# Interface edits in a minibinder against a Bacillaceae thioredoxin domain

The starting design is a 77-residue helical minibinder that lies against a thioredoxin domain-containing protein from Bacillaceae. All structures and binding outcomes here come from computation, not from experiment.

Target sequence: MIELNIEEINERLTKREDLFVFIYTPLCGTCTVAKKMLEVVEEMLPMIKIYTININQAPTFAQKWQVKSVPALYIFQKGFSVKQIYAFHSIMHVHQLLLPYTLIKKGDI

Starting design: MSARDKLQKLFFNFMKFAMNALMGGGFLPEDERITRDEFEEMLELMRELGQDPEVADEVRRMKELFRRFYERWKAAQ

This is the structural model for those sequences.
């Protein structure tokens, strides 16, 4: 997974890109577990690329997109948030949540 | 069981294995820990499905991922 700053994320969203953005803080135990789950899922689903943002360095991102807590995974399509995931119950649960978005990406856009 | 059903079962067991490898021997809830039976079944399914042309490409990729995660798992023991 690749870390982005708020300017890089905003630039991609302005270009109407599709993004998976993992939102975290340092020294967060639940964030660490969620990050490891997403690392496995990204390896298993090579069509998915997940970017990370440290919310402590991007508070305006949290305000703009109404991020309620961390860890969070936000799914953007064409520059808009279409799914917000706050529950990382198991790696199977996370995989099942992301699987539908792999089927769309192979299609046309 | 169909080849697609077996592949899903392999995928499930592999995801548990990979999570165990990444935690570095750290604590996981019991339902997240891979059992010996699940690990052995994962290895058997990779061997069997590697011969099935319907899913062989996916199984080849999973075998490559298994090797990488297994090296991490060994290093953490």

Binder helix 1 supplies most of the interface. Its Phe11, Phe12, Phe14, Met15, Ala18 and Met19 cover a largely hydrophobic patch formed by target Met37, Val40, Met44, Ile91, Met92 and His95, while its Leu22 and Met23 reach target Lys36. Binder helix 3 runs past target Glu43, and binder loop residue Glu32 rests against target Ser90. Each mutant is compared with the parent sequence, meaning the best design so far.

## 1. Arg68Ile

In the computational screen, Arg68Ile is predicted to weaken binding. Binder Arg68, on helix 3, forms a salt bridge with target Glu43, which isoleucine cannot do. Losing that charge pair may contribute, but the mutant's placement is too uncertain to confirm it.

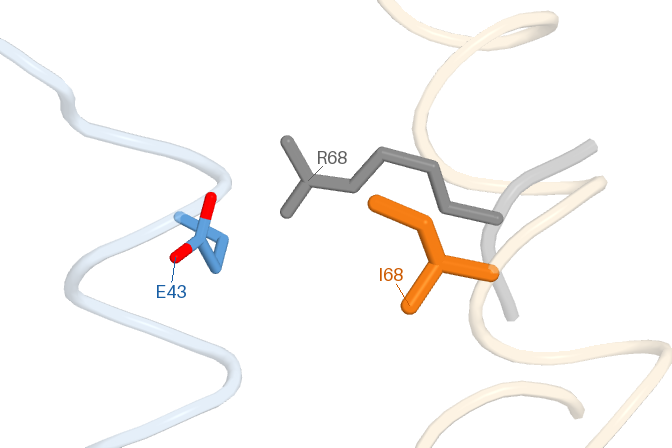
Arg68Ile beside target Glu43, with the old side chain gray, the new one orange and target residues blue. Each close-up shows one of several predicted models, with close polar atoms joined by dashes; the description keeps to bonds found in a majority of the models.

## 2. Met19Glu and Leu65Phe

Consider Met19Glu with Leu65Phe, a pair predicted to worsen binding. Binder Met19 lies against target Lys36, Met37 and Ile91, and binder Leu65 against target Glu43. The mutant has no reliable modelled position. Burying a charge at position 19 could be costly, though neither edit is isolated.

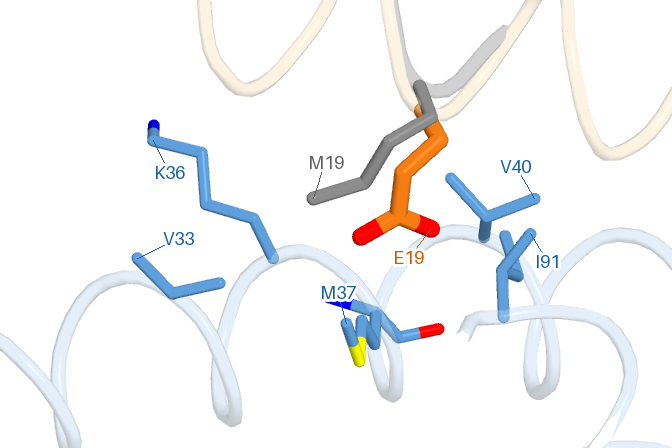
Met19Glu, overlaid on the earlier design's pose, near target Lys36, Met37 and Ile91.

## 3. Phe14Ile, Leu22Trp and Arg61Ile

Grafting Phe14Ile, Leu22Trp and Arg61Ile onto the parent sequence loosens its predicted grip. In the parent, binder Phe14 meets target Met44, Leu22 meets target Lys36 and Val40, and Arg61 on helix 3 meets target Pro46. The mutant cannot be placed with confidence, so the cause remains open.

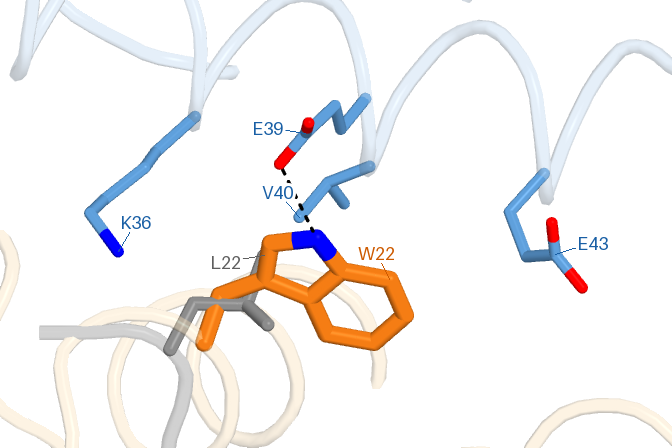
Leu22Trp with target Lys36, Glu39, Val40 and Glu43.

## 4. Met19Trp, Glu32Ser and Phe69Trp

Between the mutant carrying Met19Trp, Glu32Ser and Phe69Trp and the parent sequence, the predicted advantage goes to the parent. Binder Phe69, on helix 3, originally touches target Val40 and Glu43, and Glu32 touches target Ser90. Tryptophans at 19 and 69 might crowd the interface, but no dependable arrangement emerges to show this.

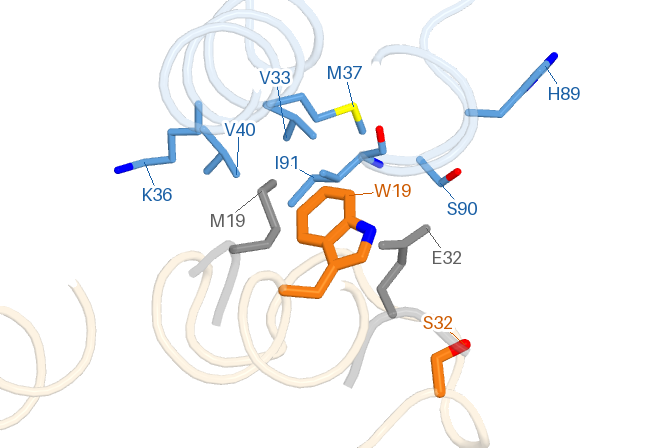
Met19Trp and Glu32Ser near target Lys36, Met37, Ser90 and Ile91.

## 5. Phe69His

With Phe69His, predicted binding moves upward. Histidine gives up the contact with target Val40 but stays against target Glu43 and adds a hydrogen bond to it. A polar ring plausibly suits this acidic neighbour better. Elsewhere, binder Met15 gains target Val40 and binder Met62 gains target Met44, while binder Phe11, Leu22 and Met23 lose some contact. The edit is carried forward.

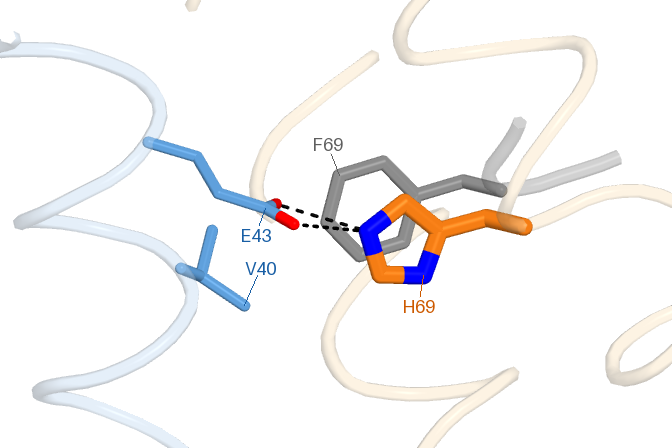
Phe69His beside target Val40 and Glu43.

## 6. Met15Gln, Met23Tyr and Arg68Glu

It seems from the prediction that Met15Gln, Met23Tyr and Arg68Glu together are strongly unfavorable to binding. Binder Met15 sits centrally among target Val40, Met44, Ile91, Met92 and His95, whereas binder Met23 and Arg68 now only graze the target. A polar amide in that patch, or an acid near target Glu43, could be responsible, but the mutant's position is unresolved.

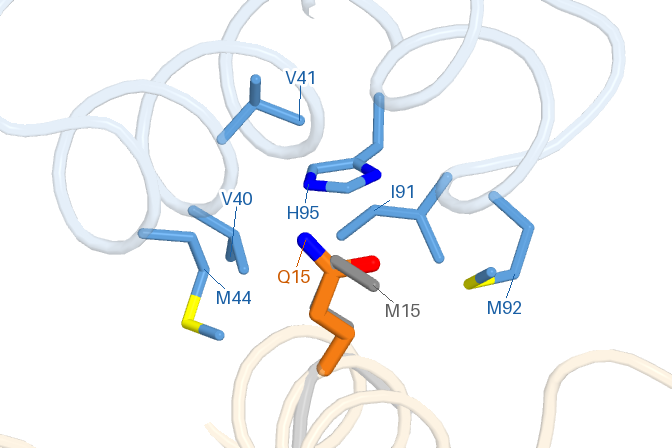
Met15Gln, overlaid on the earlier design's pose, among target Val40, Met44, Ile91, Met92 and His95.

## 7. Met19Leu

In the screen, Met19Leu is predicted to strengthen binding greatly. Leucine keeps the same target partners, Lys36, Met37 and Ile91. Binder Met23 regains target Lys36, while binder Leu22 loses a backbone hydrogen bond to it. These small changes hardly explain the gain, but leucine may fill the site with less flexibility than methionine. The edit joins the parent sequence.

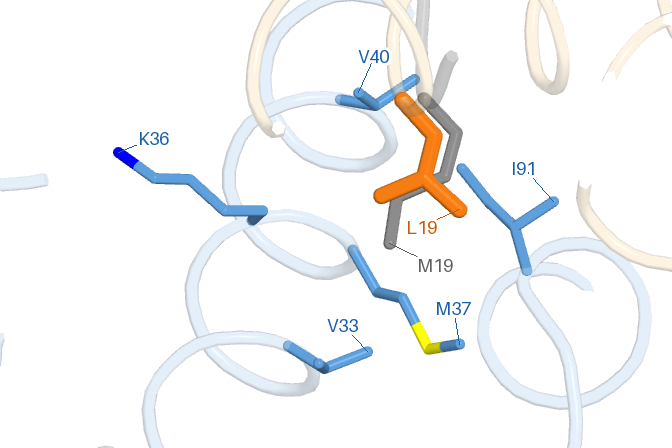
Met19Leu against target Lys36, Met37 and Ile91.

## 8. Met23Ile, Leu28Trp and Met62Leu

Consider Met23Ile, Leu28Trp and Met62Leu, which together are expected to worsen binding sharply. Binder Ile23 only skims target Val33 and Lys36, where methionine sat firmly. In the binder loop, Trp28 loses leucine's faint contact with target Val33, although Phe27 moves against that residue. Binder Leu62 retains target Met44. Looser packing at the end of helix 1 is one possible cause.

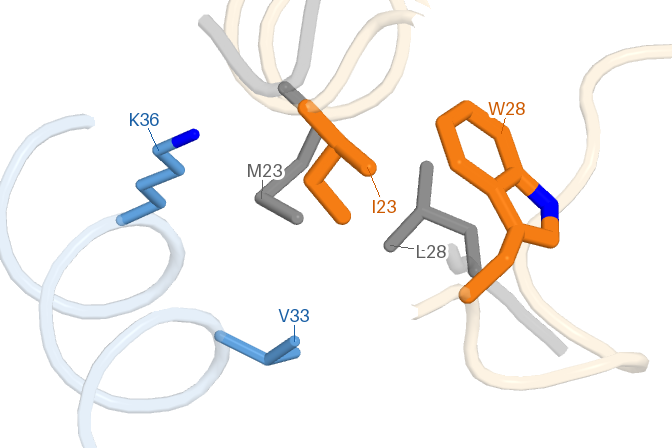
Met23Ile and Leu28Trp near target Val33 and Lys36.

## 9. Met15Ile

Grafting Met15Ile onto the parent sequence greatly loosens its predicted grip. Isoleucine keeps target Val40, Met44 and Ile91 and trades target His95 for Met92. Farther along helix 1, binder Leu22 loses target Lys36 and binder Met23 loses target Val33. Since hydrophobicity is preserved, shape is the likelier problem: isoleucine branches next to the backbone and may disturb how the helix sits.

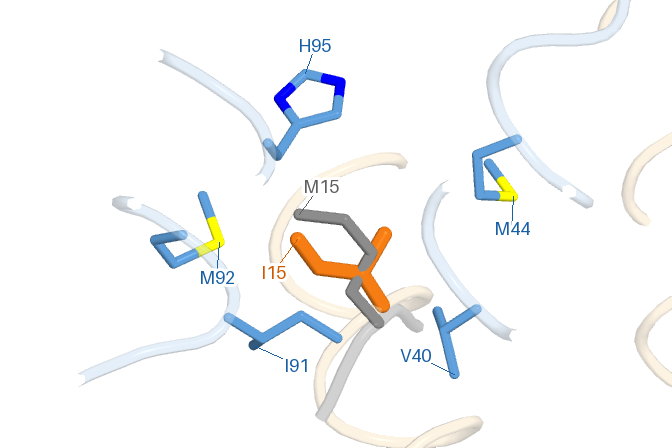
Met15Ile among target Val40, Met44, Ile91, Met92 and His95.

## 10. Met15Trp, Leu22Ile and His69Lys

Setting Met15Trp, Leu22Ile and His69Lys against the parent sequence gives the parent a large predicted advantage. The edits alter the binder's central hydrophobic contact, a contact with target Lys36 and the hydrogen bond to target Glu43, respectively. Tryptophan may be too large for position 15, but the modelled complex is too uncertain to single out an edit.

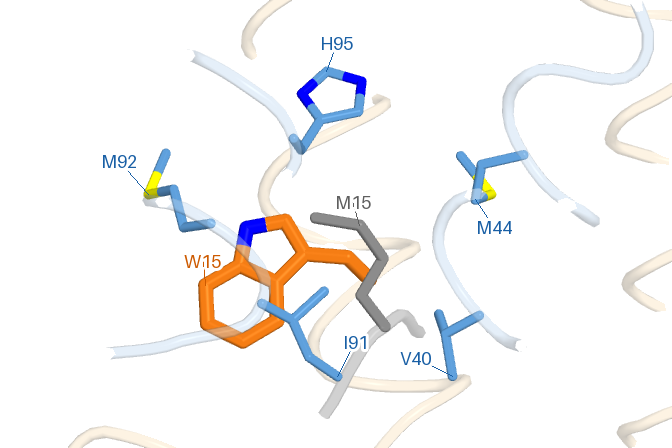
Met15Trp with target Val40, Met44, Ile91, Met92 and His95.

## 11. Phe11Val and Lys16Arg

For Phe11Val with Lys16Arg, the predicted direction of binding is upward. Binder Val11 reaches target Met44 as phenylalanine did, and binder Arg16 brushes target Ile91 as lightly as lysine did. The contacts do not explain the gain, though position 11 apparently needs no aromatic ring. Both edits are carried forward.

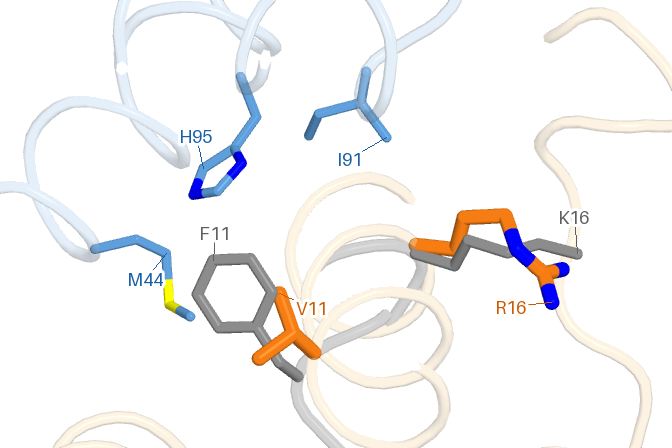
Phe11Val and Lys16Arg near target Met44, Ile91 and His95.

## 12. Phe12Tyr, Met15Ala and His69Phe

It seems that Phe12Tyr, Met15Ala and His69Phe together make little difference to predicted binding. Binder Tyr12 keeps target Met92, Ala15 retains only target Met44 and Ile91, and Phe69 swaps the hydrogen bond for packing against target Val40 and Glu43. Binder Val11, Leu22 and Leu65 gain target Met92, Val40 and Met44, respectively, which may compensate. The parent sequence stays.

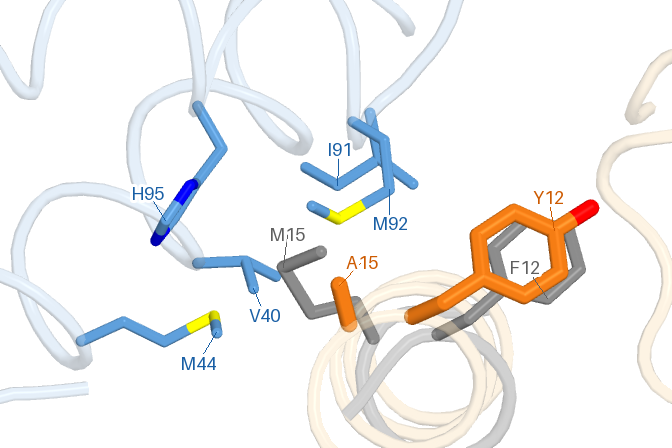
Met15Ala and Phe12Tyr near target Met44, Ile91 and Met92.

## 13. Glu32Phe

In the screen, Glu32Phe is predicted to weaken binding. Binder Glu32 touches target Ser90 and hydrogen-bonds to the backbone of target Ile91. Phenylalanine gives up both to lie against target Met37 and His89. This suggests that nonpolar contact is a poor substitute for a polar partner to the target loop.

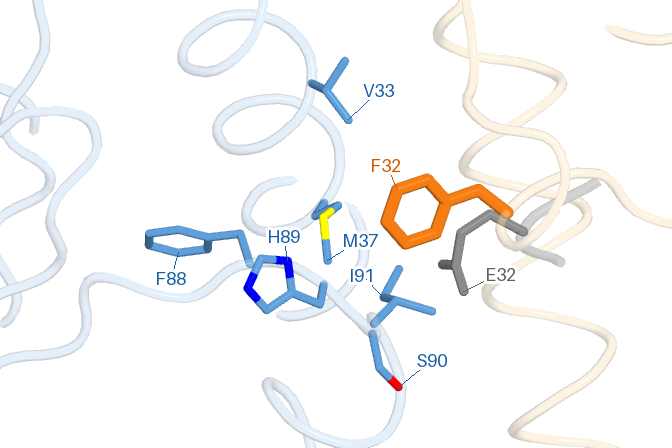
Glu32Phe near target Met37, His89, Ser90 and Ile91.

## 14. Asp37Ala and Leu65Phe

Consider Asp37Ala with Leu65Phe, which is expected to worsen binding. Binder position 37, on helix 2, has no lasting target contact before or after. Binder Phe65 still meets target Glu43, but binder Arg61 loses its hydrogen bond to that residue's backbone, and binder His69 loses its bond as well. The larger ring may displace these neighbours, although an indirect effect of Asp37Ala is possible.

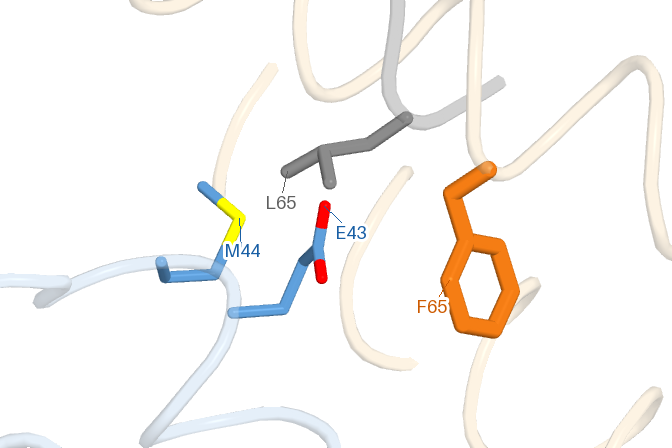
Leu65Phe beside target Glu43 and Met44.

## 15. Glu32Tyr

Grafting Glu32Tyr onto the parent sequence loosens its predicted grip severely. Tyrosine touches target Met37, His89 and Ser90 and hydrogen-bonds to the backbone of target Phe88, His89 and Ser90, so more contacts are no guarantee of improvement. Like phenylalanine, it adds a bulky ring and loses the bond to target Ile91, either of which may matter.

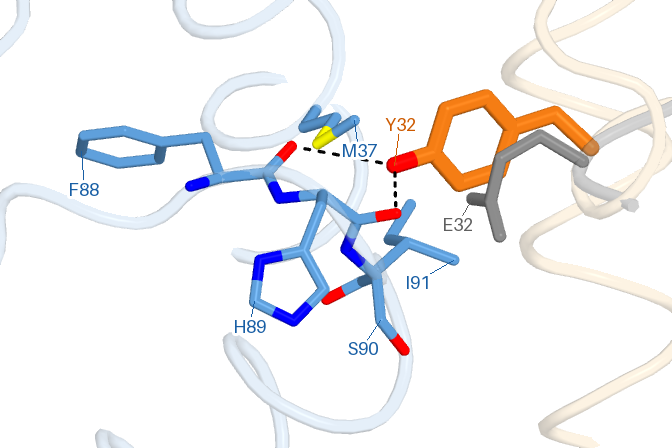
Glu32Tyr with target Met37, Phe88, His89, Ser90 and Ile91.

## 16. Ala18Gly

Between Ala18Gly and the parent sequence, the predicted advantage lies with the parent. Binder Ala18 rests its methyl group on target Val40, which glycine scarcely reaches. Binder His69 loses its hydrogen bond to target Glu43, while binder Arg72 gains a salt bridge there. Reduced packing and a more flexible helix 1 are plausible causes.

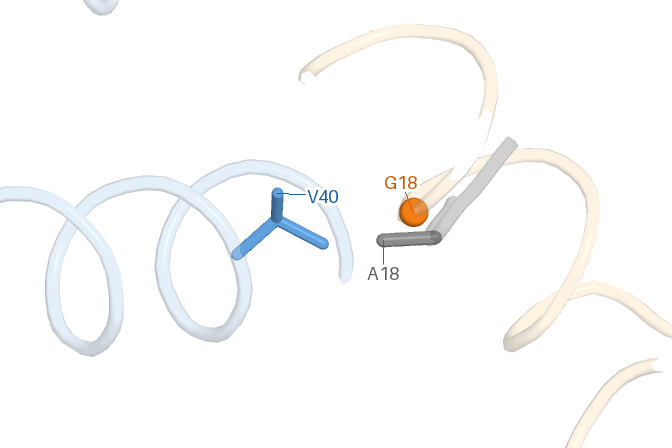
Ala18Gly opposite target Val40.

## 17. Met15Leu, Asp31Glu and Glu32Asn

With Met15Leu, Asp31Glu and Glu32Asn, predicted binding goes up. Binder Leu15 keeps target Ile91, Met92 and His95 while releasing Val40 and Met44. Binder Asn32 preserves the hydrogen bond to the backbone of target Ile91 and adds one to that of His89, plausibly because an amide can both donate and accept. Binder Glu31 newly grazes the target loop, and binder Arg16 gains target Met92. Credit cannot be divided, and all three edits are kept.

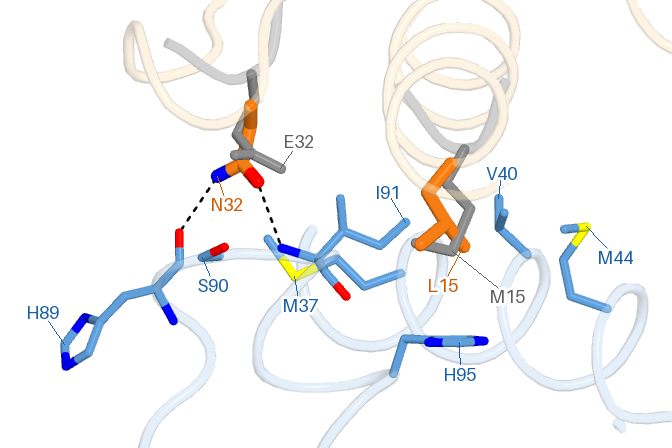
Met15Leu and Glu32Asn near target His89, Ser90, Ile91 and His95.

## What the predictions favor

The best design overall carries Phe11Val, Met15Leu, Lys16Arg, Met19Leu, Asp31Glu, Glu32Asn and Phe69His. It has a confidently modelled interface and is predicted to bind far better than the start.

Final design: MSARDKLQKLVFNFLRFALNALMGGGFLPEENRITRDEFEEMLELMRELGQDPEVADEVRRMKELFRRHYERWKAAQ

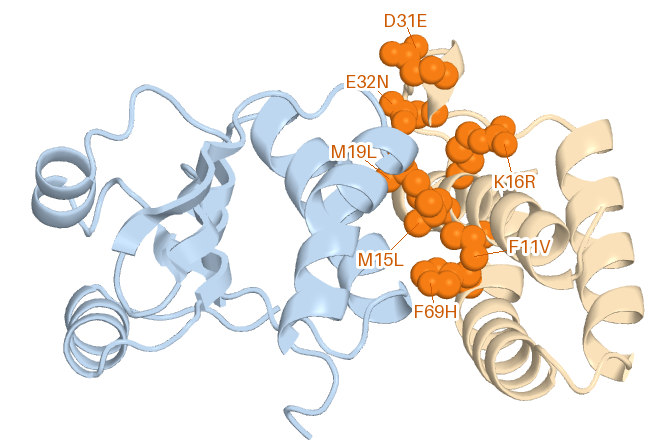
The final complex, with the target pale blue, the binder pale orange and the side chains that differ from the start as orange spheres.

The predictions favor hydrophobic side chains on binder helix 1 over the target's Met37, Val40, Met44, Ile91 and Met92. Leucine at binder position 19 has the clearest support, and alanine is preferred to glycine at 18. Position 15 accepts methionine and, alongside other edits, leucine or alanine. Binder Val11, Phe12, Phe14, Leu22 and Met23 complete this face.

At the edges, the predictions favor polar partners: histidine at binder position 69 for target Glu43, and asparagine or glutamate at 32 for the target backbone around Ile91. They argue against isoleucine at binder positions 15 and 68 and aromatic rings at 32. Less certainly, because these came only in combinations, they also disfavor glutamine or tryptophan at 15, glutamate or tryptophan at 19, and phenylalanine at 65.